Side-chain fit on the helical face of a Sel1 repeat protein

The surface covered by the binder was a largely helical face of a Sel1 repeat protein from Stappiaceae, where aromatic and aliphatic side chains lay among charged ones. The binder was an 80-residue miniprotein. All structures and effects on binding described here were computed, and none was tested by experiment.

Target sequence: MIKALFKDEMGTHHNALTRLVTSLSCASVLTLLAFSSAHALDTNKSASAMAAVNQMANVTPQQALREGARAYYSGEKDKALSPLRYAAENGQAMAAWKLGRMYAQGDGVPEDDLQAFQYFSQVVREYSSDGPKARSAPFVASALVELGRYFLTGIGDSPVQQNTHKAREVFTYAASYFGDADAQYNLGIMYLNDKLPDYDRRLAARWLKLAAVKGHVGAQAKFGELLYFTEELTTARMTGLKWMTLARRQVVGGDNDAWIVSLHEKAFSLASEKERRKSAEWADAWLVKRGHVIASSN

Starting binder: MSYDLSDDELKKLREVLKDLRKRFDRGDSDDEIRKFWNENRDIIGKGMLFLMFPDPSSDEEKKEREKNKELLFKLALKVI

Predicted complex (target, then binder):
């Protein structure tokens, strides 16, 4: 029951739909513990919090989580907040994670990056030690990636400053301990940024490959690009074309995926007909082996 | 409050980090390091979190913590 409440957001987090929802780091969790202690006593929200508590009299945290999910998916997202906050305060990792995502995206609430950062920090603080096999692990890994993305940019008018070193640490933790594909992708992207002191194409390729093998579509495209367009890797060009073709097969070319379409078009324009055919066959076989339906319509 | 380990966990973490340092310094293979890491994966994961979120400490403790953090995060790719 509980796993199904947000299944659509969690079960696909390493494809194109999920890569925007995951990123950023653990480094200020301790700093934000001070913020969470002040959070419970907002003056103008006290009456609303009391009303929400009265509404949930005799309700377990698990029942509050279900009510929050019900309200959210019925389109009454503002009514999801009080049940989700109660559940998050009472040991429900999924509730804290969901609130973090709602604030990060302005989904049912005005966008508030600091509030999102605080909820993701709570998920990491309270559930990381459960380990990578715990039921909480997907939410911890997702929260770590979101924190890492916030450290890449910082949050304006807040104590969360841009800190690329901390972003890398948090992505490495999520990528290694949790094996999270989105973390592996983001870490690989950081190693491809030649404006950073840790620039390293070889390390980038290793992290991107790990994510690509797990089915991360952006990583498949980026790993393929690296292999195809690196002159020192001429023997890897065919492998690069295969990975880019695989990524292209899995996107429809919307705003977030246009770069993959353009990348593949560039590579295909340089490839022979035989190379194009082999790449298409390989990509289709890869998808069939992993239980994907080969798209007959797209 | 910082992310805390129990006294038993801290003792175990110190032993594991010392052993990892020795293995790295003497040039153990990636497979040997990965095996040791996986045998101690739980405490290493807790250690990575603990080391990322330190309490204020002496300058000497900060240096040791930073060295151990650099070791674990350097090895992370080798053990995947």
């Amino acid at each position: 029951m509980i796993k199904a409440l947000f299944k659509d957001e969690m079960g696909t987090h390493h494809n194109a739909l999920t890569r925007l929802v995951t990123s950023l780091s653990c480094a200020s969790v301790l700093t934000l513990l001070a913020f969470s202690s002040a959070h419970a006593l907002d003056t103008n929200k006290s009456a609303s919090a009391m009303a929400a508590v009265n509404q949930m009299a005799n309700v377990t945290p698990q029942q509050a989580l279900r009510e929050g999910a019900r309200a959210y998916y019925s389109g009454e997202k503002d009514k999801a907040l009080s049940p989700l906050r109660y559940a998050a305060e009472n040991g429900q990792a999924m509730a804290a994670w969901k609130l973090g995502r709602m604030y990060a995206q302005g989904d049912g609430v005005p966008e508030d990056d600091l509030q999102a950062f605080q909820y993701f920090s709570q998920v990491v603080r309270e559930y990381s030690s459960d380990g990578p096999k715990a039921r909480s692990a997907p939410f911890v890994a997702s929260a770590l990636v979101e924190l890492g993305r916030y450290f890449l940019t910082g949050i304006g008018d807040s104590p969360v400053q841009q800190n690329t070193h901390k972003a890398r640490e948090v992505f490495t933790y999520a990528a290694s301990y949790f094996g999270d594909a989105d973390a592996q992708y983001n870490l690989g992207i950081m190693y491809l940024n030649d404006k950073l002191p840790d620039y390293d194409r070889r390390l980038a390729a290793r992290w991107l490959k790990l994510a690509a093998v797990k089915g991360h579509v952006g990583a498949q495209a980026k790993f393929g690009e690296l292999l195809y367009f690196t002159e020192e890797l001429t023997t890897a060009r065919m492998t690069g074309l295969k990975w880019m073709t695989l990524a292209r097969r899995q996107v429809v070319g919307g705003d977030n995926d246009a770069w993959i379409v353009s990348l593949h078009e560039k590579a295909f324009s340089l490839a022979s007909e035989k190379e194009r055919r082999k790449s298409a066959e390989w990509a289709d076989a890869w998808l069939v082996k992993r239980g994907h339906v080969i798209a007959s319509s797209n | 409050m910082s992310y805390d380990l129990s006294d038993d966990e801290l003792k175990k973490l110190r032993e594991v980090l010392k052993d990892l340092r020795k293995r790295f310094d003497r040039g153990d293979s990636d497979d040997e390091i990965r095996k040791f890491w996986n045998e101690n994966r739980d405490i290493i994961g807790k250690g990575m979190l603990f080391l990322m979120f330190p309490d204020p400490s002496s300058d000497e403790e900060k240096k040791e913590r930073e060295k151990n953090k650099e070791l674990l995060f350097k090895l992370a790719l080798k053990v995947i």

The binder's second helix laid M48, L49 and M52 against target Y173. Its third helix brought K69 and F73 to target E169, while L77 and the terminal I80 met target W207. Each round tested substitutions in the best design so far, called the incumbent.

When M48F, L49M, K69E and L77D were introduced in round 1, predicted binding was greatly weakened. The variant could not be placed reliably on the target. K69E turned the salt-bridge partner of target E169 into a like charge, and L77D put a carboxylate where leucine had met target L203, R206 and W207. Either could have been costly.

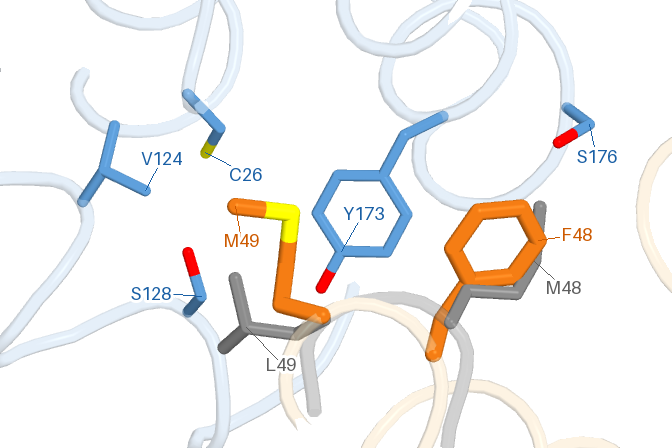
L49M and M48F overlaid on the earlier pose near target S128 and Y173, with old side chains gray, new ones orange and target residues blue. Here and below, any dashes link polar atoms that lie close in one sampled model; the description keeps to bonds found in a majority of the models.

The R41H and M52L mutant of round 2 was expected to bind far less avidly than the incumbent. R41 had formed a hydrogen bond to the backbone of target S176, and M52 had rested on target E169, V170 and Y173. Both replacements were shorter, but no dependable structure emerged to show whether reach mattered.

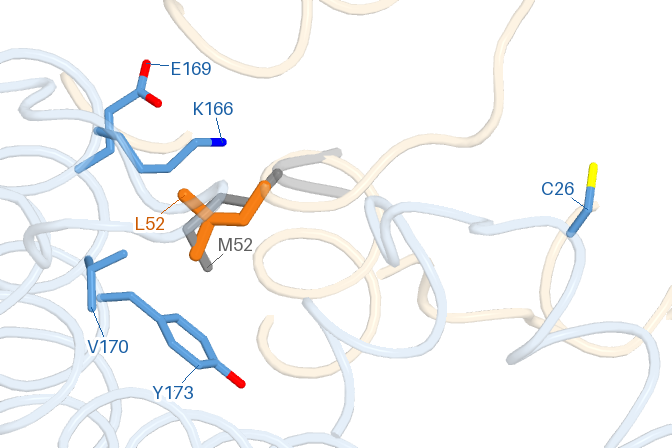
M52L beside target K166, E169, V170 and Y173.

In round 3, the computed effect of M48F, M52F, L77F and I80D was negative for binding. The binding mode was unresolved. Three flexible side chains had become rigid rings, and an acid had replaced the isoleucine lying against target W207 and L210, so crowding and burial of charge were both possible causes.

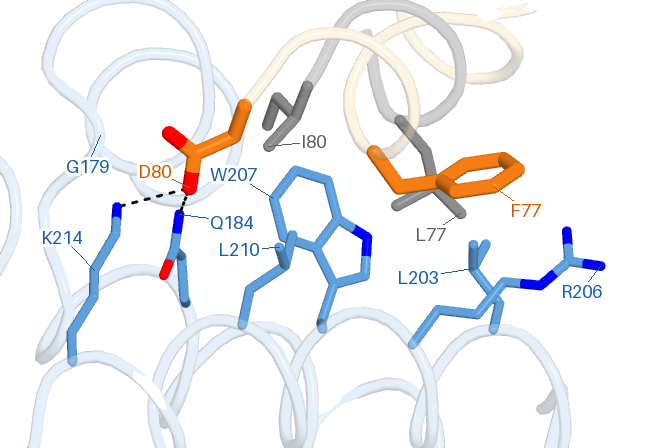
I80D and L77F near target L203, R206, W207 and L210.

Making F73S and L77W in round 4 sent predicted binding down. No credible complex was obtained. Serine offered little to replace the ring that had covered target E169 and T172, while tryptophan may have been too bulky beside target W207.

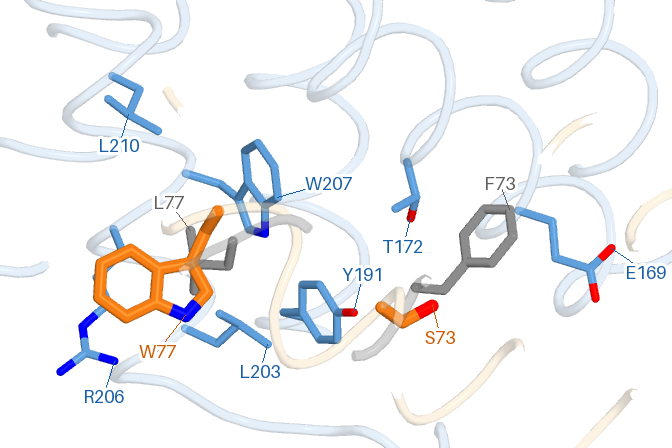
L77W and F73S near target E169, T172 and W207.

When A76M was introduced in round 5, modeled binding was weakened. The alanine had only grazed target T172, S176 and W207. The variant's position was uncertain, but the loss suggested that this light contact left little room for a longer side chain.

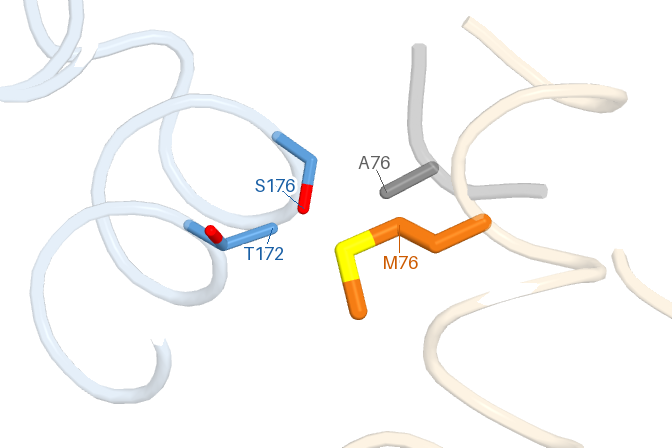
A76M beside target T172 and S176.

The R41F and F53L mutant of round 6 was predicted to bind less avidly than the incumbent. Phenylalanine could not supply arginine's hydrogen bond to target S176, and F53 had made no consistent contact with the target. Without a reliable complex, the cause remained open.

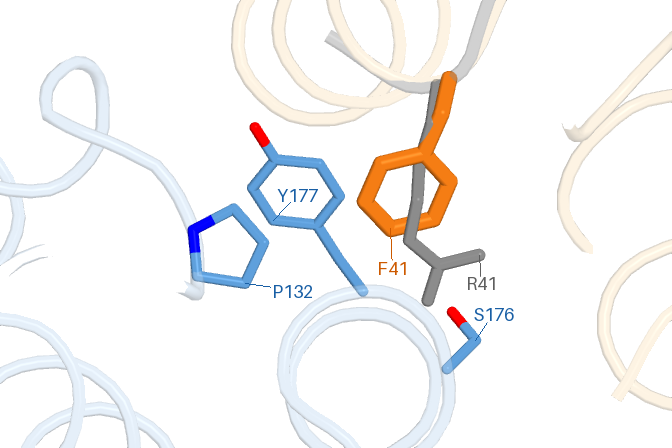
R41F near target P132, S176 and Y177.

In round 7, the computed effect of M48F and I80A was positive for binding, and the variant became the incumbent. F48 kept the contact with target Y173, perhaps benefiting from the meeting of two aromatic rings. A80 still touched target W207 but gave up S176 and L210. Binder R41 lost its bond to target S176, settled against target P132 and formed a backbone hydrogen bond to Y177, while binder F73 reached target R168. Neither substitution could be credited alone.

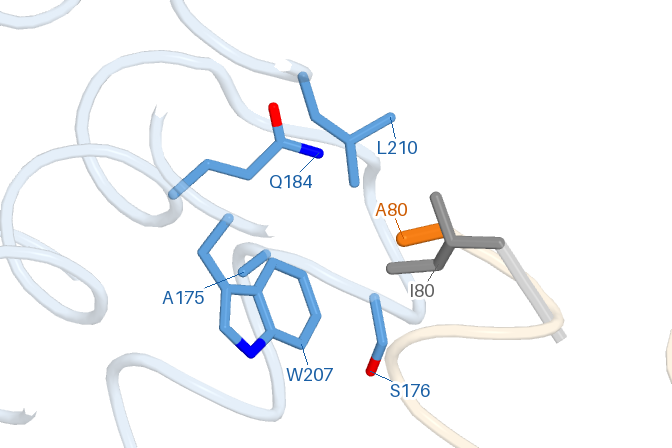
I80A near target S176, W207 and L210.

Making L77F in round 8 sent predicted binding sharply down. Leucine had fitted against target R206 and W207, whereas the variant found no convincing placement. As this substitution stood alone, it suggested that the site accommodated a rigid ring poorly, consistent with rounds 3 and 4.

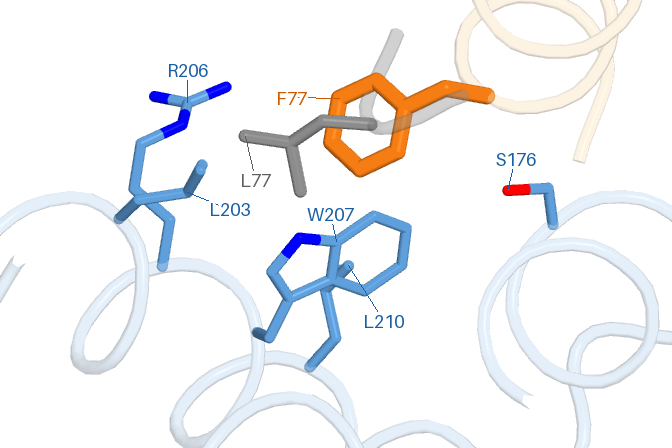
L77F beside target L203, R206 and W207.

When Y3F, R41Y, F53S and F73L were introduced in round 9, modeled binding was greatly weakened. The binder's Y3 had touched target R125, its R41 had met P132 and Y177, and its F73 had spanned R168, E169 and T172. With these changed together, F53 shortened and no trustworthy structure, the loss could not be assigned.

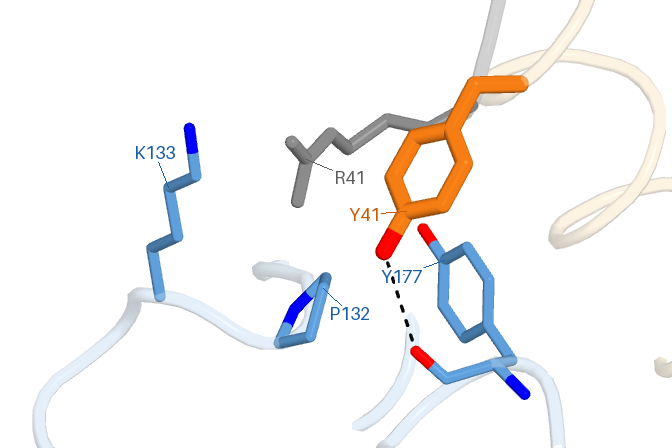
R41Y near target P132, K133 and Y177.

The F73Y mutant of round 10 was expected to bind far less avidly than the incumbent. Only a hydroxyl had been added, yet the complex was no longer well defined. The ring's seat against target R168, E169 and T172 may have offered that group neither space nor a suitable partner.

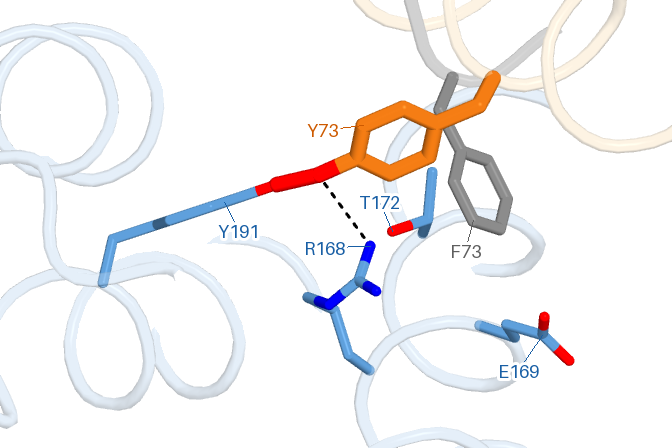
F73Y beside target R168, E169, T172 and Y191.

In round 11, the computed effect of E66F and A80E was strongly negative for binding. E66F removed a like charge near target E169, but A80E put an acid beside target W207. No reliable placement was found, and the cost of stripping water from that acid was one possible explanation.

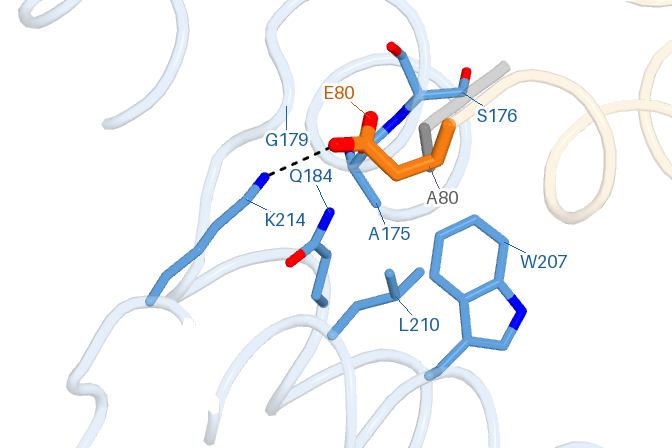
A80E near target W207, L210 and K214.

Making F73M in round 12 sent predicted binding sharply up, and this variant became the incumbent. Methionine touched the same target residues as phenylalanine, R168, E169 and T172, so the contacts alone did not explain the gain. A flexible, uncharged chain may have followed their nonpolar portions more closely than a flat ring could.

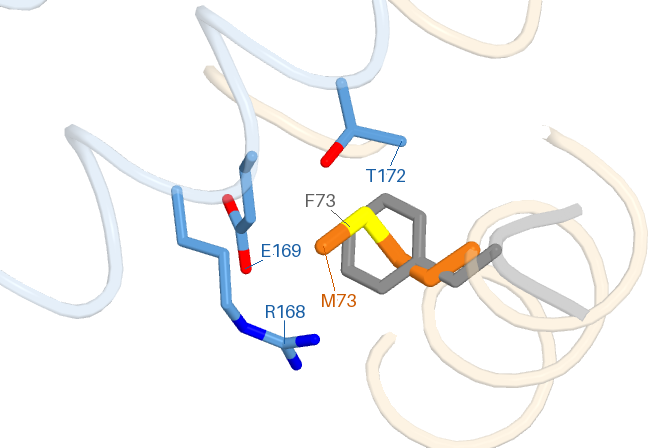
F73M beside target R168, E169 and T172.

When M52I and V79M were introduced in round 13, modeled binding was essentially unchanged, and the incumbent was retained. I52 kept target E169 but lost V170, Y173 and the backbone hydrogen bond to K166. M79, like valine, only brushed target S176. Binder K69 no longer lay close to the like charge of target K166, which may have offset the losses.

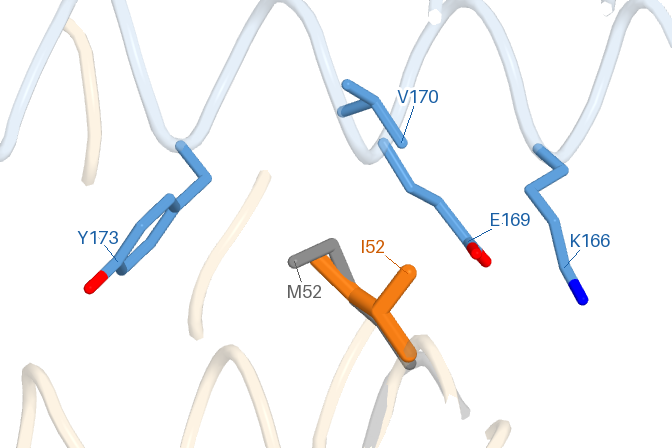
M52I beside target K166, E169, V170 and Y173.

The Y3E and M73R mutant of round 14 was predicted to bind less avidly than the incumbent. Y3 had rested on target V124 and R125, whereas E3 scarcely reached R125. R73 lost target E169 and T172 and brought a positive charge against target R168. The binder shifted and its L77 gained target L203, apparently too little to compensate for lost packing and likely repulsion.

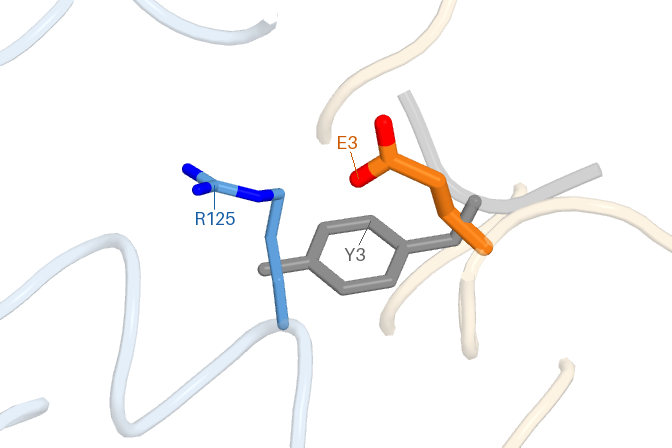
Y3E beside target R125, with the old binder overlaid on the new pose.

In round 15, the computed effect of V79M and A80N was strongly negative for binding. M79 made no lasting contact. N80 exchanged target W207 for L210 and formed hydrogen bonds to target Q184 and the backbone of A175, while binder K46 gained target S129. These additions did not account for the result, though the new bonds may not have repaid the cost of removing water from the amide.

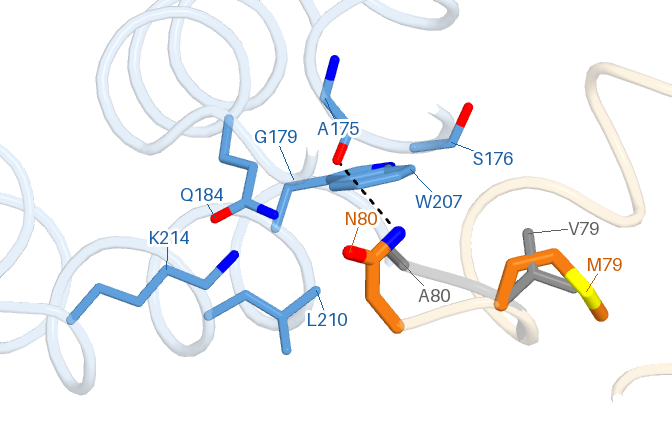
A80N and V79M near target A175, S176, Q184, W207 and L210.

Making M52F and L77D in round 16 sent predicted binding sharply down. The complex could not be modeled with confidence. A ring may have crowded methionine's site against target E169, V170 and Y173, and aspartate lacked the nonpolar surface that leucine had presented to target R206 and W207.

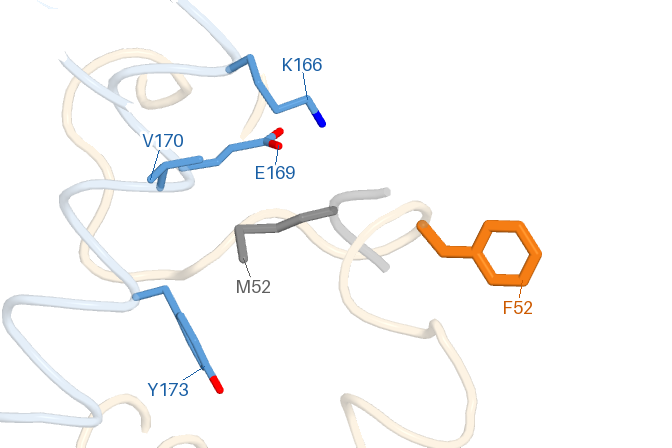
M52F overlaid on the earlier pose near target E169, V170 and Y173.

When R41I, M52I, L77R and V79M were introduced in round 17, predicted binding was improved, giving a new incumbent. I41 kept target Y177 while removing a positive charge near target K133. I52 retained target E169, Y173 and the backbone bond to K166. R77 left target R206 and W207 for L203, and M79 only skimmed target S176 and L210. The binder shifted, its W37 gaining target S176 and Y177 and its M1 gaining R125, while its Y3, M73 and A76 lost V124, R168 and W207, respectively. Since M52I and V79M had been neutral together, the gain probably involved R41I, L77R or both.

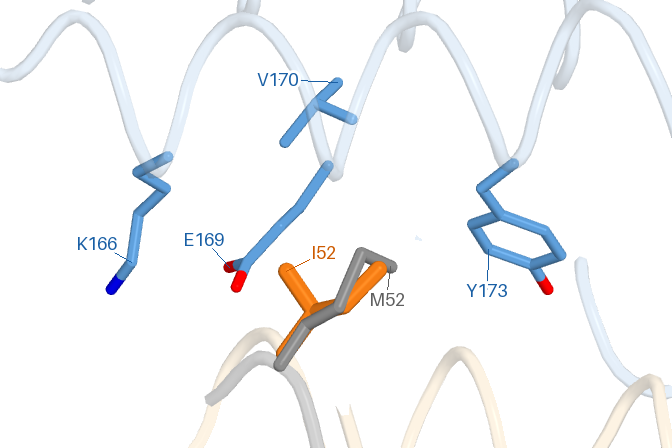
M52I near target K166, E169, V170 and Y173.

This was the best design overall, with a confidently modeled interface and far better predicted binding than the start. It carried R41I, M48F, M52I, F73M, L77R, V79M and I80A.

Final binder: MSYDLSDDELKKLREVLKDLRKRFDRGDSDDEIRKFWNENIDIIGKGFLFLIFPDPSSDEEKKEREKNKELLMKLARKMA

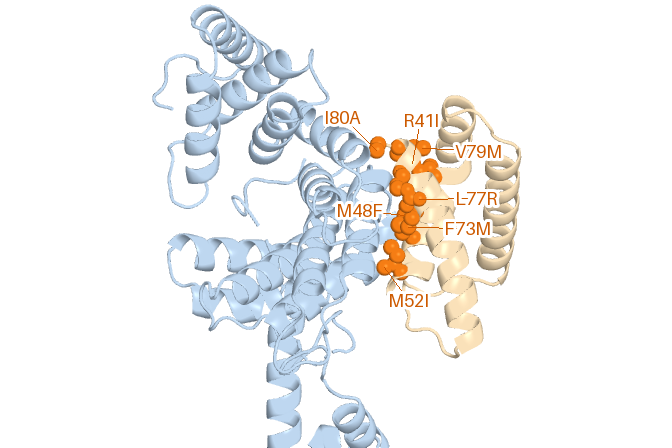
The final complex, with the target pale blue, the binder pale orange and side chains differing from the start shown as orange spheres.

The predictions favored nonpolar cover for target Y173 and Y177, supplied by binder W37, I41, F48 and I52. Binder F53, initially without steady contact, ended up against target V124, L144, L147, V170 and Y173. Around this center, the binder's first residues met target R125, its L49 met S128, and its E66 formed a hydrogen bond to H165. Target E169 was served by a salt bridge from binder K69 and by a flexible, uncharged side chain at position 73, where methionine gave the clearest single gain. Near target W207, the models favored alanine at binder positions 76 and 80, and leucine or, in the shifted pose, arginine at 77.

The substitutions to avoid on the clearest predicted evidence were tyrosine at binder position 73, methionine at 76 and phenylalanine at 77. Rings at 41 or 52, arginine at 73, acids at 69, 77 or 80, and asparagine at 80 were also disfavored, though only in combination with other changes.